A binder for this site has to cover aromatic and aliphatic side chains while also accommodating the charged and polar groups set among them. The surface is mostly helical and belongs to a methylphosphotriester-DNA--protein-cysteine S-methyltransferase from Robinsoniella. All structures here are predictions, and every effect on binding is computed from them, not measured.

The target sequence, which may be one domain of the protein: MLEGLVQDTGLSSPGNSDIAATVEYLQMHYQEAVSIDALLEKVHFSKFHFIRLFKKQVGTTPYSYLTGYRISQSKRLLCTTHDSISDIANQVGFTGESNFIHQFKSIVGETPAAYRKNNWGF

The starting design, a 93-residue minibinder: MVRDNLKQLKKLQKQFAAANSRAQLRVLLEQFEDVSIFLEMLIEMLDQKIGSLAEAGKTKSPAYKAYVKTKKKVKKAKKQADAAVAEIKRALA

Predicted starting complex, target first:
């Protein structure tokens, strides 16, 4: 996926296909450890410019997009499985339960446990 | 990642001080805007680390204090980049 961005290396600015490929990459690999820094090093033009274009077209930075996508996927697991909060955090790519709880509260407005209680079996 | 981005800002500030054409200013404007958004992303990453440690009850830890200190430096750098953007826009107006 990022190989398509590399194939247009050194001769052009990022375009819509470069941004779309990055979104697809984040959506396909969100469960794994994703280094935004390593992702940006594979882009063969200015990483600073790429972040600005990504935000312009997507509405968020790649870092915040990945976090938001992980939280969105966790909402489904909270309502459809009995997995522990810690296991769900790990399944969607967070490195720890505290980070997951913090980000979930920040984005959703309540804890994962409260969300599960309020939305279970609906 | 923070140290390298602060070095880039210093490089741009030196180039701005030496700039003497509208073409140079237009290039610098774009570069300062790019750096400003990247620093914004760094603040987002630092806020996540700070928030995670607060959720874990570790607000007195050395790691928490270090992230807060680093966030302060990054916010100052972002303010400097944004000031340069505003100054260049006025000069090009």
């Amino acid at each position: 996926m990022l190989e398509g961005l590399v194939q247009d290396t050194g001769l052009s600015s990022p375009g819509n296909s470069d941004i779309a490929a990055t979104v697809e990459y984040l959506q396909m690999h969100y469960q794994e450890a994703v280094s935004i820094d390593a992702l940006l090093e594979k882009v063969h033009f200015s990483k600073f410019h790429f972040i600005r274009l990504f935000k312009k077209q997507v509405g968020t930075t790649p870092y915040s997009y990945l976090t938001g996508y992980r939280i969105s996927q966790s909402k489904r697991l909270l309502c459809t499985t009995h997995d522990s909060i810690s296991d769900i955090a790990n399944q969607v790519g967070f490195t720890g339960e505290s980070n997951f709880i913090h980000q979930f509260k920040s984005i959703v407005g309540e804890t994962p446990a409260a969300y599960r209680k309020n939305n279970w079996g609906f | 990642m923070v140290r390298d981005n602060l070095k880039q800002l210093k490089k741009l500030q030196k180039q701005f001080a030496a700039a003497n054409s509208r073409a140079q200013l237009r290039v610098l404007l774009e570069q300062f805007e790019d750096v400003s958004i990247f620093l914004e992303m760094l603040i987002e990453m630092l806020d996540q680390k700070i928030g995670s440690l607060a959720e874990a009850g570790k607000t007195k830890s050395p790691a928490y204090k270090a992230y807060v200190k680093t966030k302060k430096k990054v916010k100052k750098a972002k303010k400097q980049a944004d000031a340069a953007v505003a100054e260049i826009k006025r000069a090009l107006a």

Each step makes one substitution in the binder and compares it with the parent sequence, meaning the best design so far.

## Step 1: F38V

Binder F38, in helix 2, rests against target L40, K47, F48 and I51. What happens when valine replaces the ring?

Result: F38V is predicted to impair binding and is dropped. The variant cannot be placed reliably on the target. Valine is probably too short to cover the surface that phenylalanine reaches.

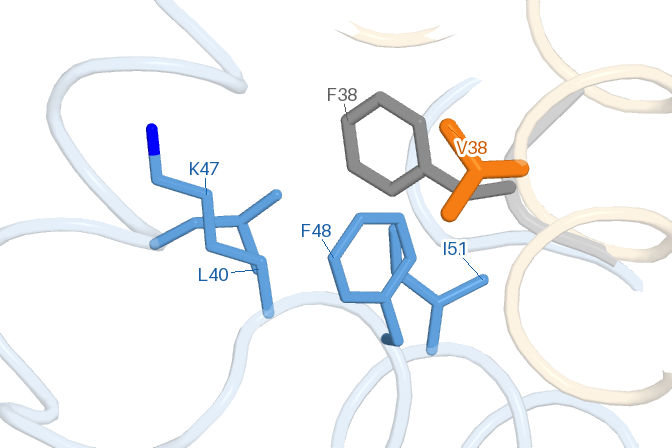
F38V near target L40, K47, F48 and I51, with the old side chain gray, the new one orange and target residues blue. Each close-up shows one of several predicted models, with close polar atoms joined by dashes; a bond that most other predictions lack is treated as absent in the text.

## Step 2: S52G

Farther along helix 2, S52 touches target N99 and hydrogen-bonds to its backbone. How does the design fare with glycine here?

Result: S52G comes out ahead in the prediction and joins the parent sequence. G52 only grazes target S98, N99 and H102. Room for the helix to settle may matter more than the lost hydrogen bond.

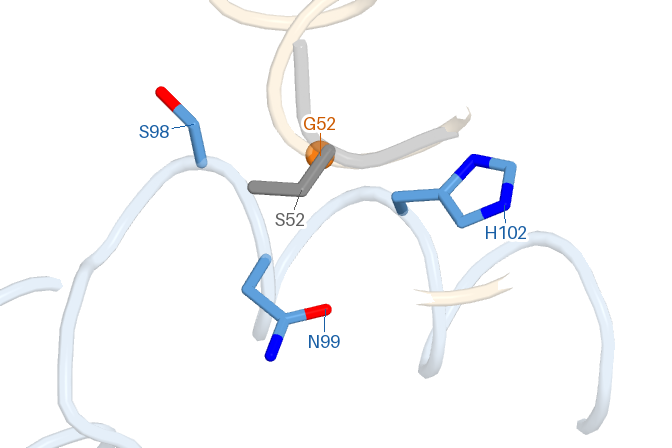
S52G with target S98, N99 and H102.

## Step 3: E33K

E33 in binder helix 2 lies against target R52 and forms a salt bridge with it. What does reversing its charge do?

Result: The E33K variant is a better predicted binder and becomes the parent sequence. K33 still touches R52 despite their like charges, and binder E30 gains a backbone hydrogen bond with that arginine. The new bond may help offset the repulsion.

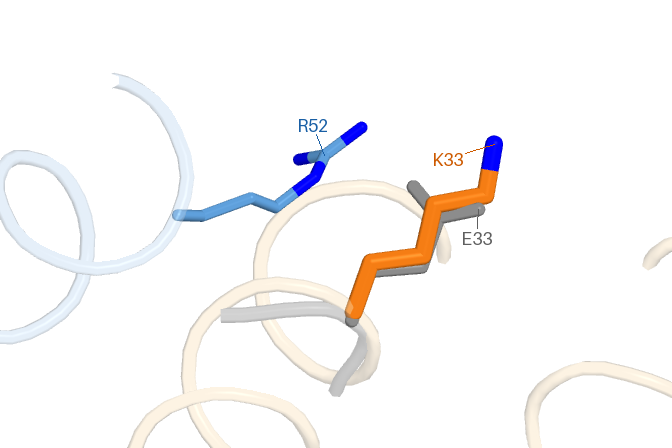
E33K beside target R52.

## Step 4: G51S

Binder G51, in helix 2, just brushes target H102. What follows from adding serine's small polar side chain?

Result: G51S falls far behind in the prediction, so glycine stays. S51 touches and hydrogen-bonds to H102, but binder Q48 loses its packing against target T67, as does binder E55 against target I101. The added atoms may prop the helix away from its neighbors.

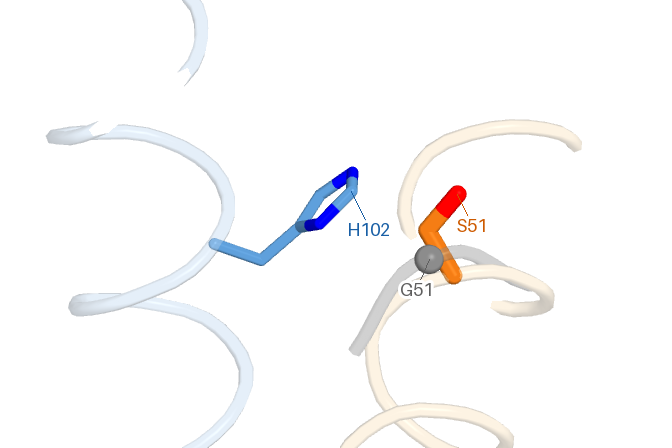
G51S beside target H102.

## Step 5: M41I

Midway along helix 2, M41 nestles among target I36, I51, T61 and Y63. How does isoleucine, also hydrophobic, compare?

Result: M41I is predicted to impair binding severely and is set aside. No dependable model of the complex emerges. Isoleucine branches next to the backbone, which may keep it from reaching in as flexible methionine does.

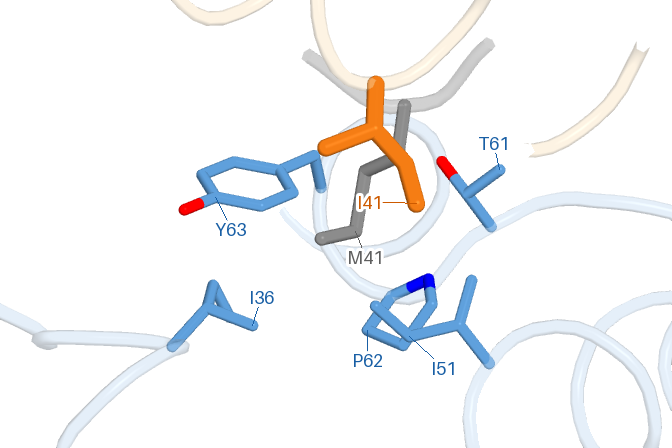
M41I among target I36, I51, T61, P62 and Y63.

## Step 6: D34V

D34 in binder helix 2 touches target F48 and H49, hydrogen-bonds to H49 and forms a salt bridge with target R52. What is the effect of a similarly sized valine?

Result: The D34V variant is a much poorer predicted binder, and aspartate remains. The variant's placement is uncertain, but valine can make neither polar interaction, which likely contributes.

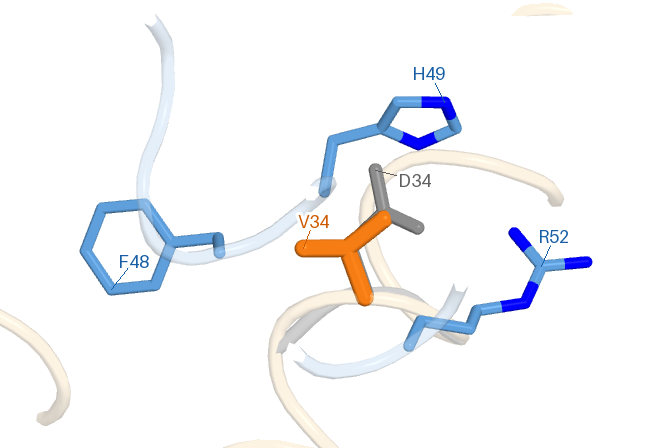
D34V laid onto the parent's pose, with target F48, H49 and R52.

## Step 7: N5W

In binder helix 1, N5 leans on target F48. What does a large aromatic tryptophan do in its place?

Result: N5W leaves predicted binding about unchanged and is not adopted. W5 also contacts F48, while binder F38 loses touch with target L40. The extra surface seems to bring no net benefit.

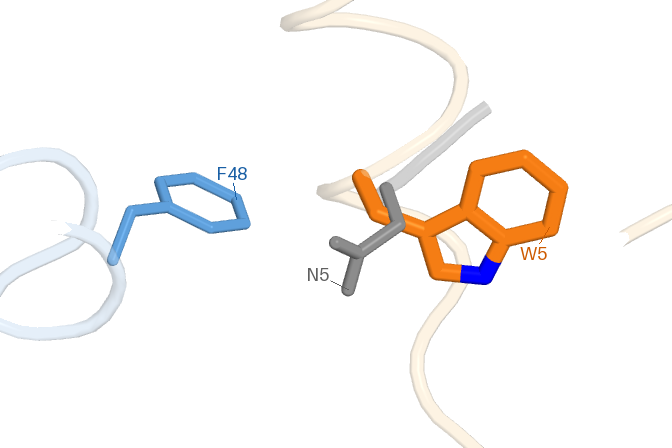
N5W beside target F48.

## Step 8: D34E

Binder D34 engages target F48, H49 and R52. How does glutamate, with the same charge and one more carbon, perform?

Result: D34E comes out far behind in the prediction and is discarded. E34 keeps the hydrogen bond and salt bridge and touches all three residues. However, the backbone hydrogen bond between binder E30 and target R52 disappears, as does binder I37's contact with target K55. Fitting the longer side chain probably disturbs its surroundings.

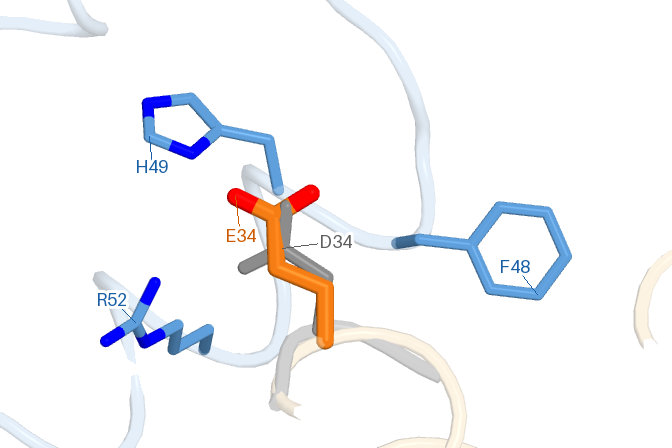
D34E with target F48, H49 and R52.

## Step 9: E44Q

E44 in binder helix 2 hydrogen-bonds to target T61 and S64 and also lies against T61, a loop residue. What if its acid becomes a neutral amide?

Result: E44Q is predicted to impair binding greatly, so the parent sequence stands. Q44 keeps both hydrogen bonds and loses only the packing against T61. That small change does not explain so large an effect.

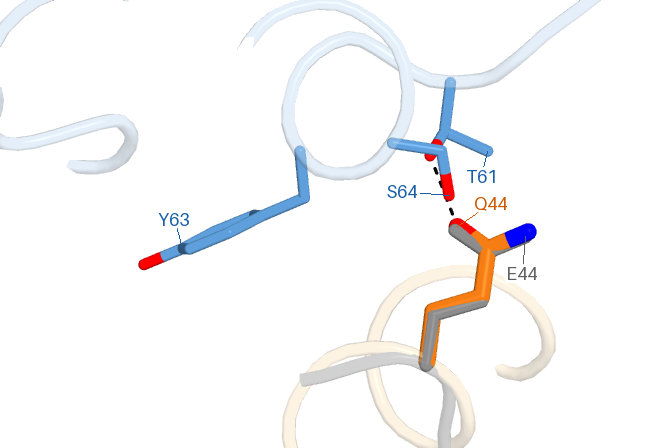
E44Q with target T61, Y63 and S64.

## Step 10: I37V

Binder I37, in helix 2, sits against target I51, R52 and K55. What comes of trimming it by one carbon?

Result: I37V is predicted to improve binding and is carried forward. V37 meets the same residues, so the contacts offer no clear cause. The smaller side chain may simply fit more comfortably.

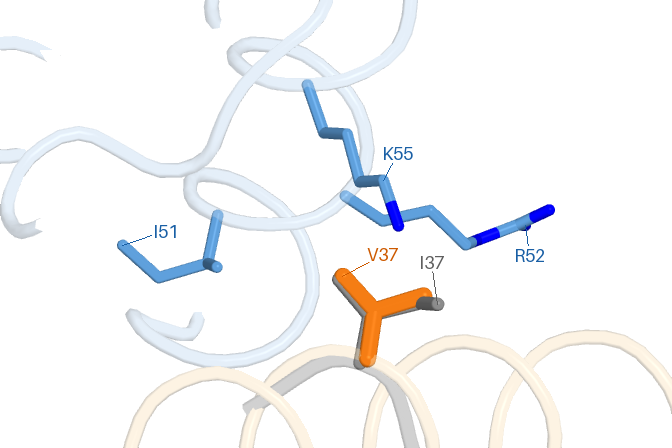
I37V with target I51, R52 and K55.

## Step 11: Q48K

Q48 in binder helix 2 touches target Y63, T67 and Q103, hydrogen-bonding to the first two. How does lysine fare here?

Result: Q48K gives a far poorer predicted binder and is dropped. K48 touches the same residues without the hydrogen bonds. A long, charged side chain lacking a partner may be costly in this space.

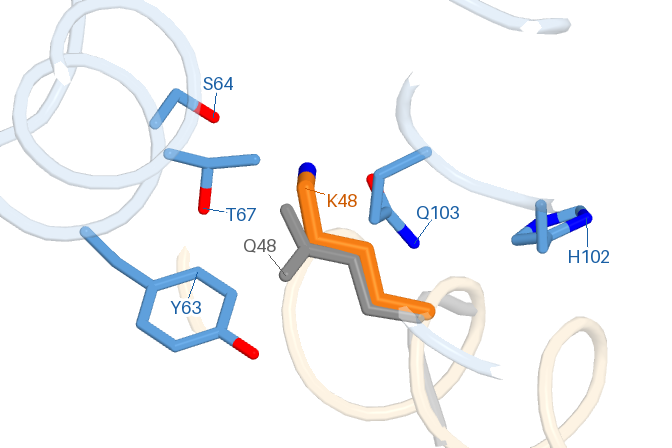
Q48K among target Y63, S64, T67, H102 and Q103.

## Step 12: Q48G

The parent sequence still has Q48 against target Y63, T67 and Q103. What happens if that side chain is removed altogether?

Result: The prediction puts Q48G ahead, and it enters the parent sequence. G48 lightly brushes target Y63, N99, H102 and Q103. Binder E40 and E44 gain packing against target K55 and Y63 respectively, while binder E55 loses contact with target H102. Less bulk may let the helix seat better.

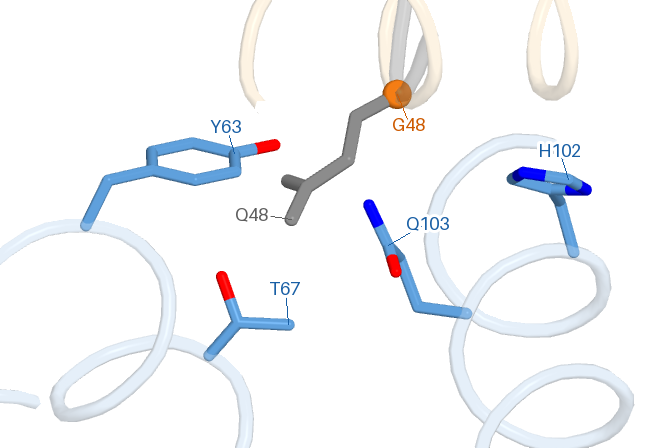
Q48G with target Y63, T67, H102 and Q103.

## Step 13: N5G

Back in helix 1, binder N5 contacts target F48. What is the effect of glycine at this position?

Result: N5G is predicted to improve binding and is kept. G5 scarcely reaches F48. Binder D4 now touches target K47, though it also nears the like charges of target D37 and E41. Binder F38 loses packing against target L40 and I51, and binder E40 against target K55. These mixed changes leave the gain unexplained.

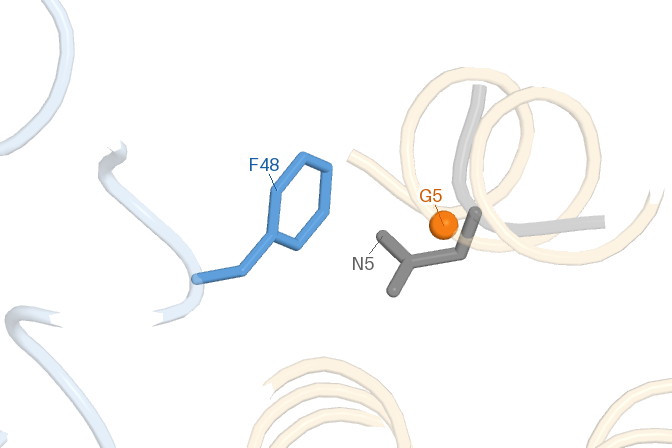
N5G beside target F48.

## Step 14: Q8K

Q8, a turn farther along binder helix 1, also rests on target F48. What does a positive lysine do here?

Result: Q8K comes out roughly level in the prediction and is not kept. K8 maintains the contact, probably through its hydrocarbon stem, and binder E30 gains a backbone hydrogen bond with target R52.

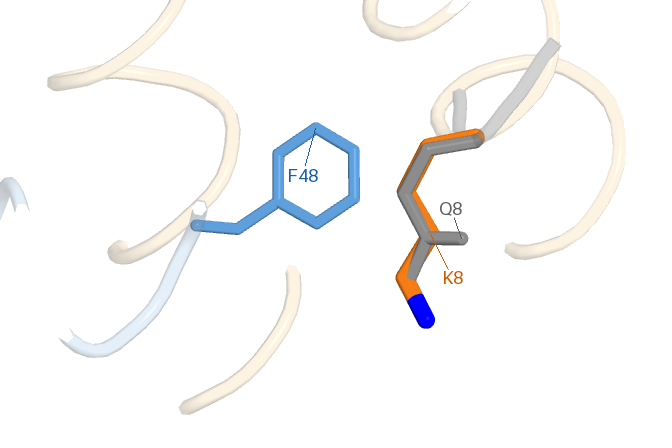
Q8K beside target F48.

## Step 15: Q8E

What if binder Q8, against target F48, takes a negative charge instead?

Result: Predicted binding is about the same with Q8E, so glutamine stays. E8 touches F48, and the backbone hydrogen bond between binder E30 and target R52 appears here too. This contact seems indifferent to charge.

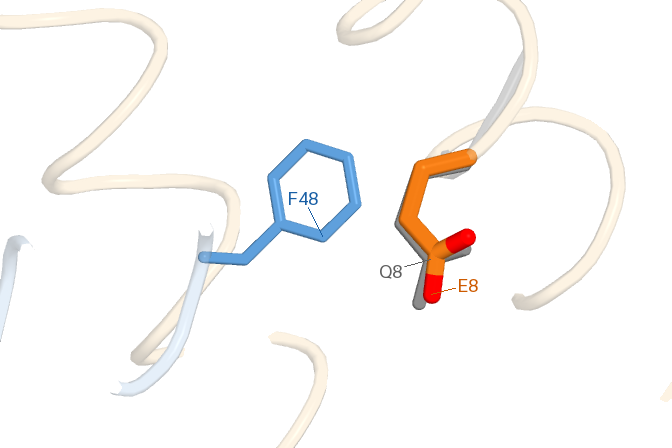
Q8E beside target F48.

## Step 16: M41L

In the current parent sequence, M41 contacts target I36, I51, T61, P62 and Y63. How does leucine compare?

Result: The M41L variant is a comparable predicted binder, and methionine is retained. L41 reaches I51, T61 and Y63 only. Binder E40 gains packing against target K55, while binder V35 loses it against target F48. Leucine branches farther from the backbone than isoleucine, which may be why it is tolerated.

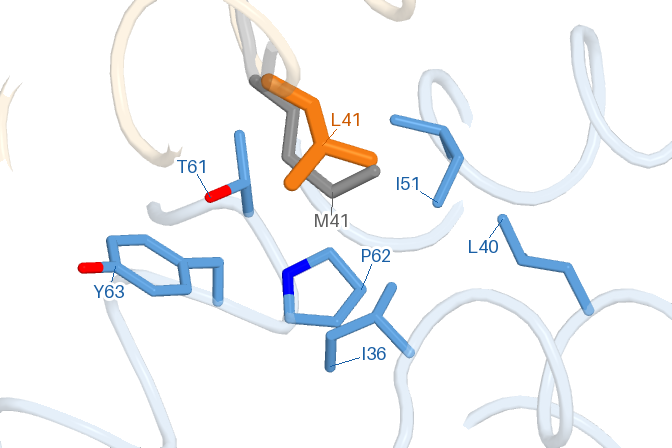
M41L among target I36, L40, I51, T61, P62 and Y63.

## Step 17: D34L

Binder D34 lies against target F48 and makes polar links to target H49 and R52. What happens with leucine, similar in shape but nonpolar?

Result: D34L is predicted to impair binding sharply and is rejected. The binder shifts, leaving L34 against target V23. Binder E30 loses its salt bridge with target R52, and binder D4 moves away from target E41 and K47. Aspartate probably helps fix the binder's position.

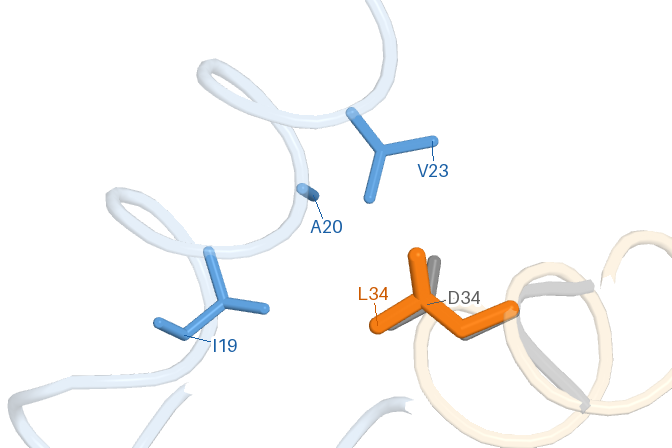
D34L with target I19, A20 and V23, the parent binder laid onto the variant's pose.

## Step 18: E44K

Binder E44 now touches target T61 and Y63 and hydrogen-bonds to target T61 and S64. What does reversing its charge do?

Result: E44K makes little difference in the prediction, and the parent sequence stands. K44 keeps only the Y63 contact, while binder M1 gains one with target I36. The contacts do not explain why lysine is tolerated when glutamine, in an earlier parent sequence, is not.

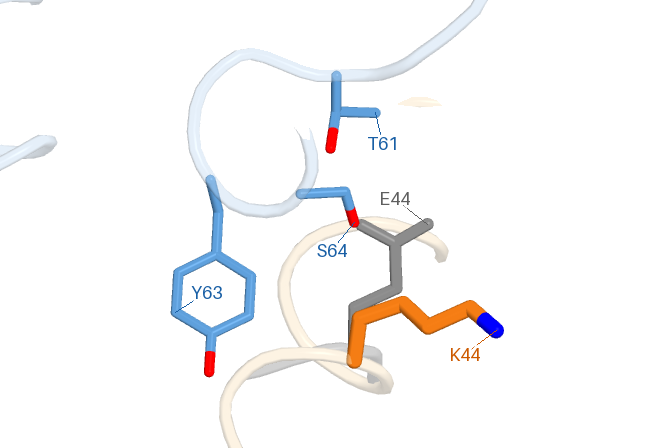
E44K with target T61, Y63 and S64.

## Step 19: Q8R

Binder Q8 lies on the ring of target F48. How does arginine, with its flat charged tip, fare?

Result: Q8R comes out about even in the prediction and is not adopted. R8 also touches F48, suggesting that various long side chains serve equally well.

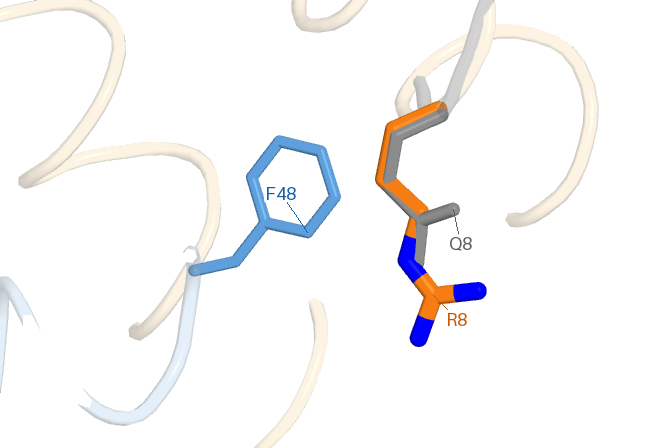
Q8R beside target F48.

## What the predictions favor

The best design is the one from step 13, carrying N5G, E33K, I37V, Q48G and S52G. It is a far better predicted binder than the start, and its interface is modelled with confidence.

Its sequence: MVRDGLKQLKKLQKQFAAANSRAQLRVLLEQFKDVSVFLEMLIEMLDGKIGGLAEAGKTKSPAYKAYVKTKKKVKKAKKQADAAVAEIKRALA

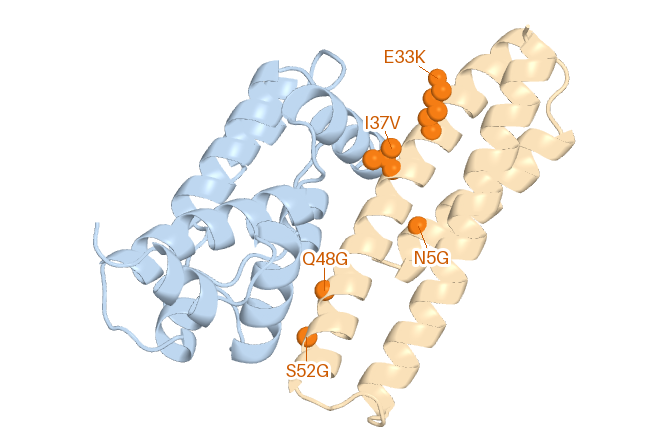
The whole final complex, with the target pale blue, the binder pale orange and the side chains that differ from the start as orange spheres.

Binder helix 2 carries most of the interface. The predictions favor aspartate specifically at position 34, facing target F48, H49 and R52. They favor hydrophobic side chains nearby: a compact valine at 37, phenylalanine at 38 against target F48, and methionine or leucine at 41 against target I51, T61 and Y63.

Where the helix passes target N99, H102 and Q103, the predictions favor glycine at binder positions 48, 51 and 52, even at the cost of hydrogen bonds. They also prefer glycine at 5 and lysine over glutamate at 33, while position 8 accepts either charge. Binder E30, E40 and E55 form modelled salt bridges with target R52, K55 and K105 respectively, though no substitution tests them.

The choices to avoid, by these predictions, are a longer or nonpolar residue at binder position 34, valine at 38, isoleucine at 41, glutamine at 44, lysine at 48 and even a side chain as small as serine at 51.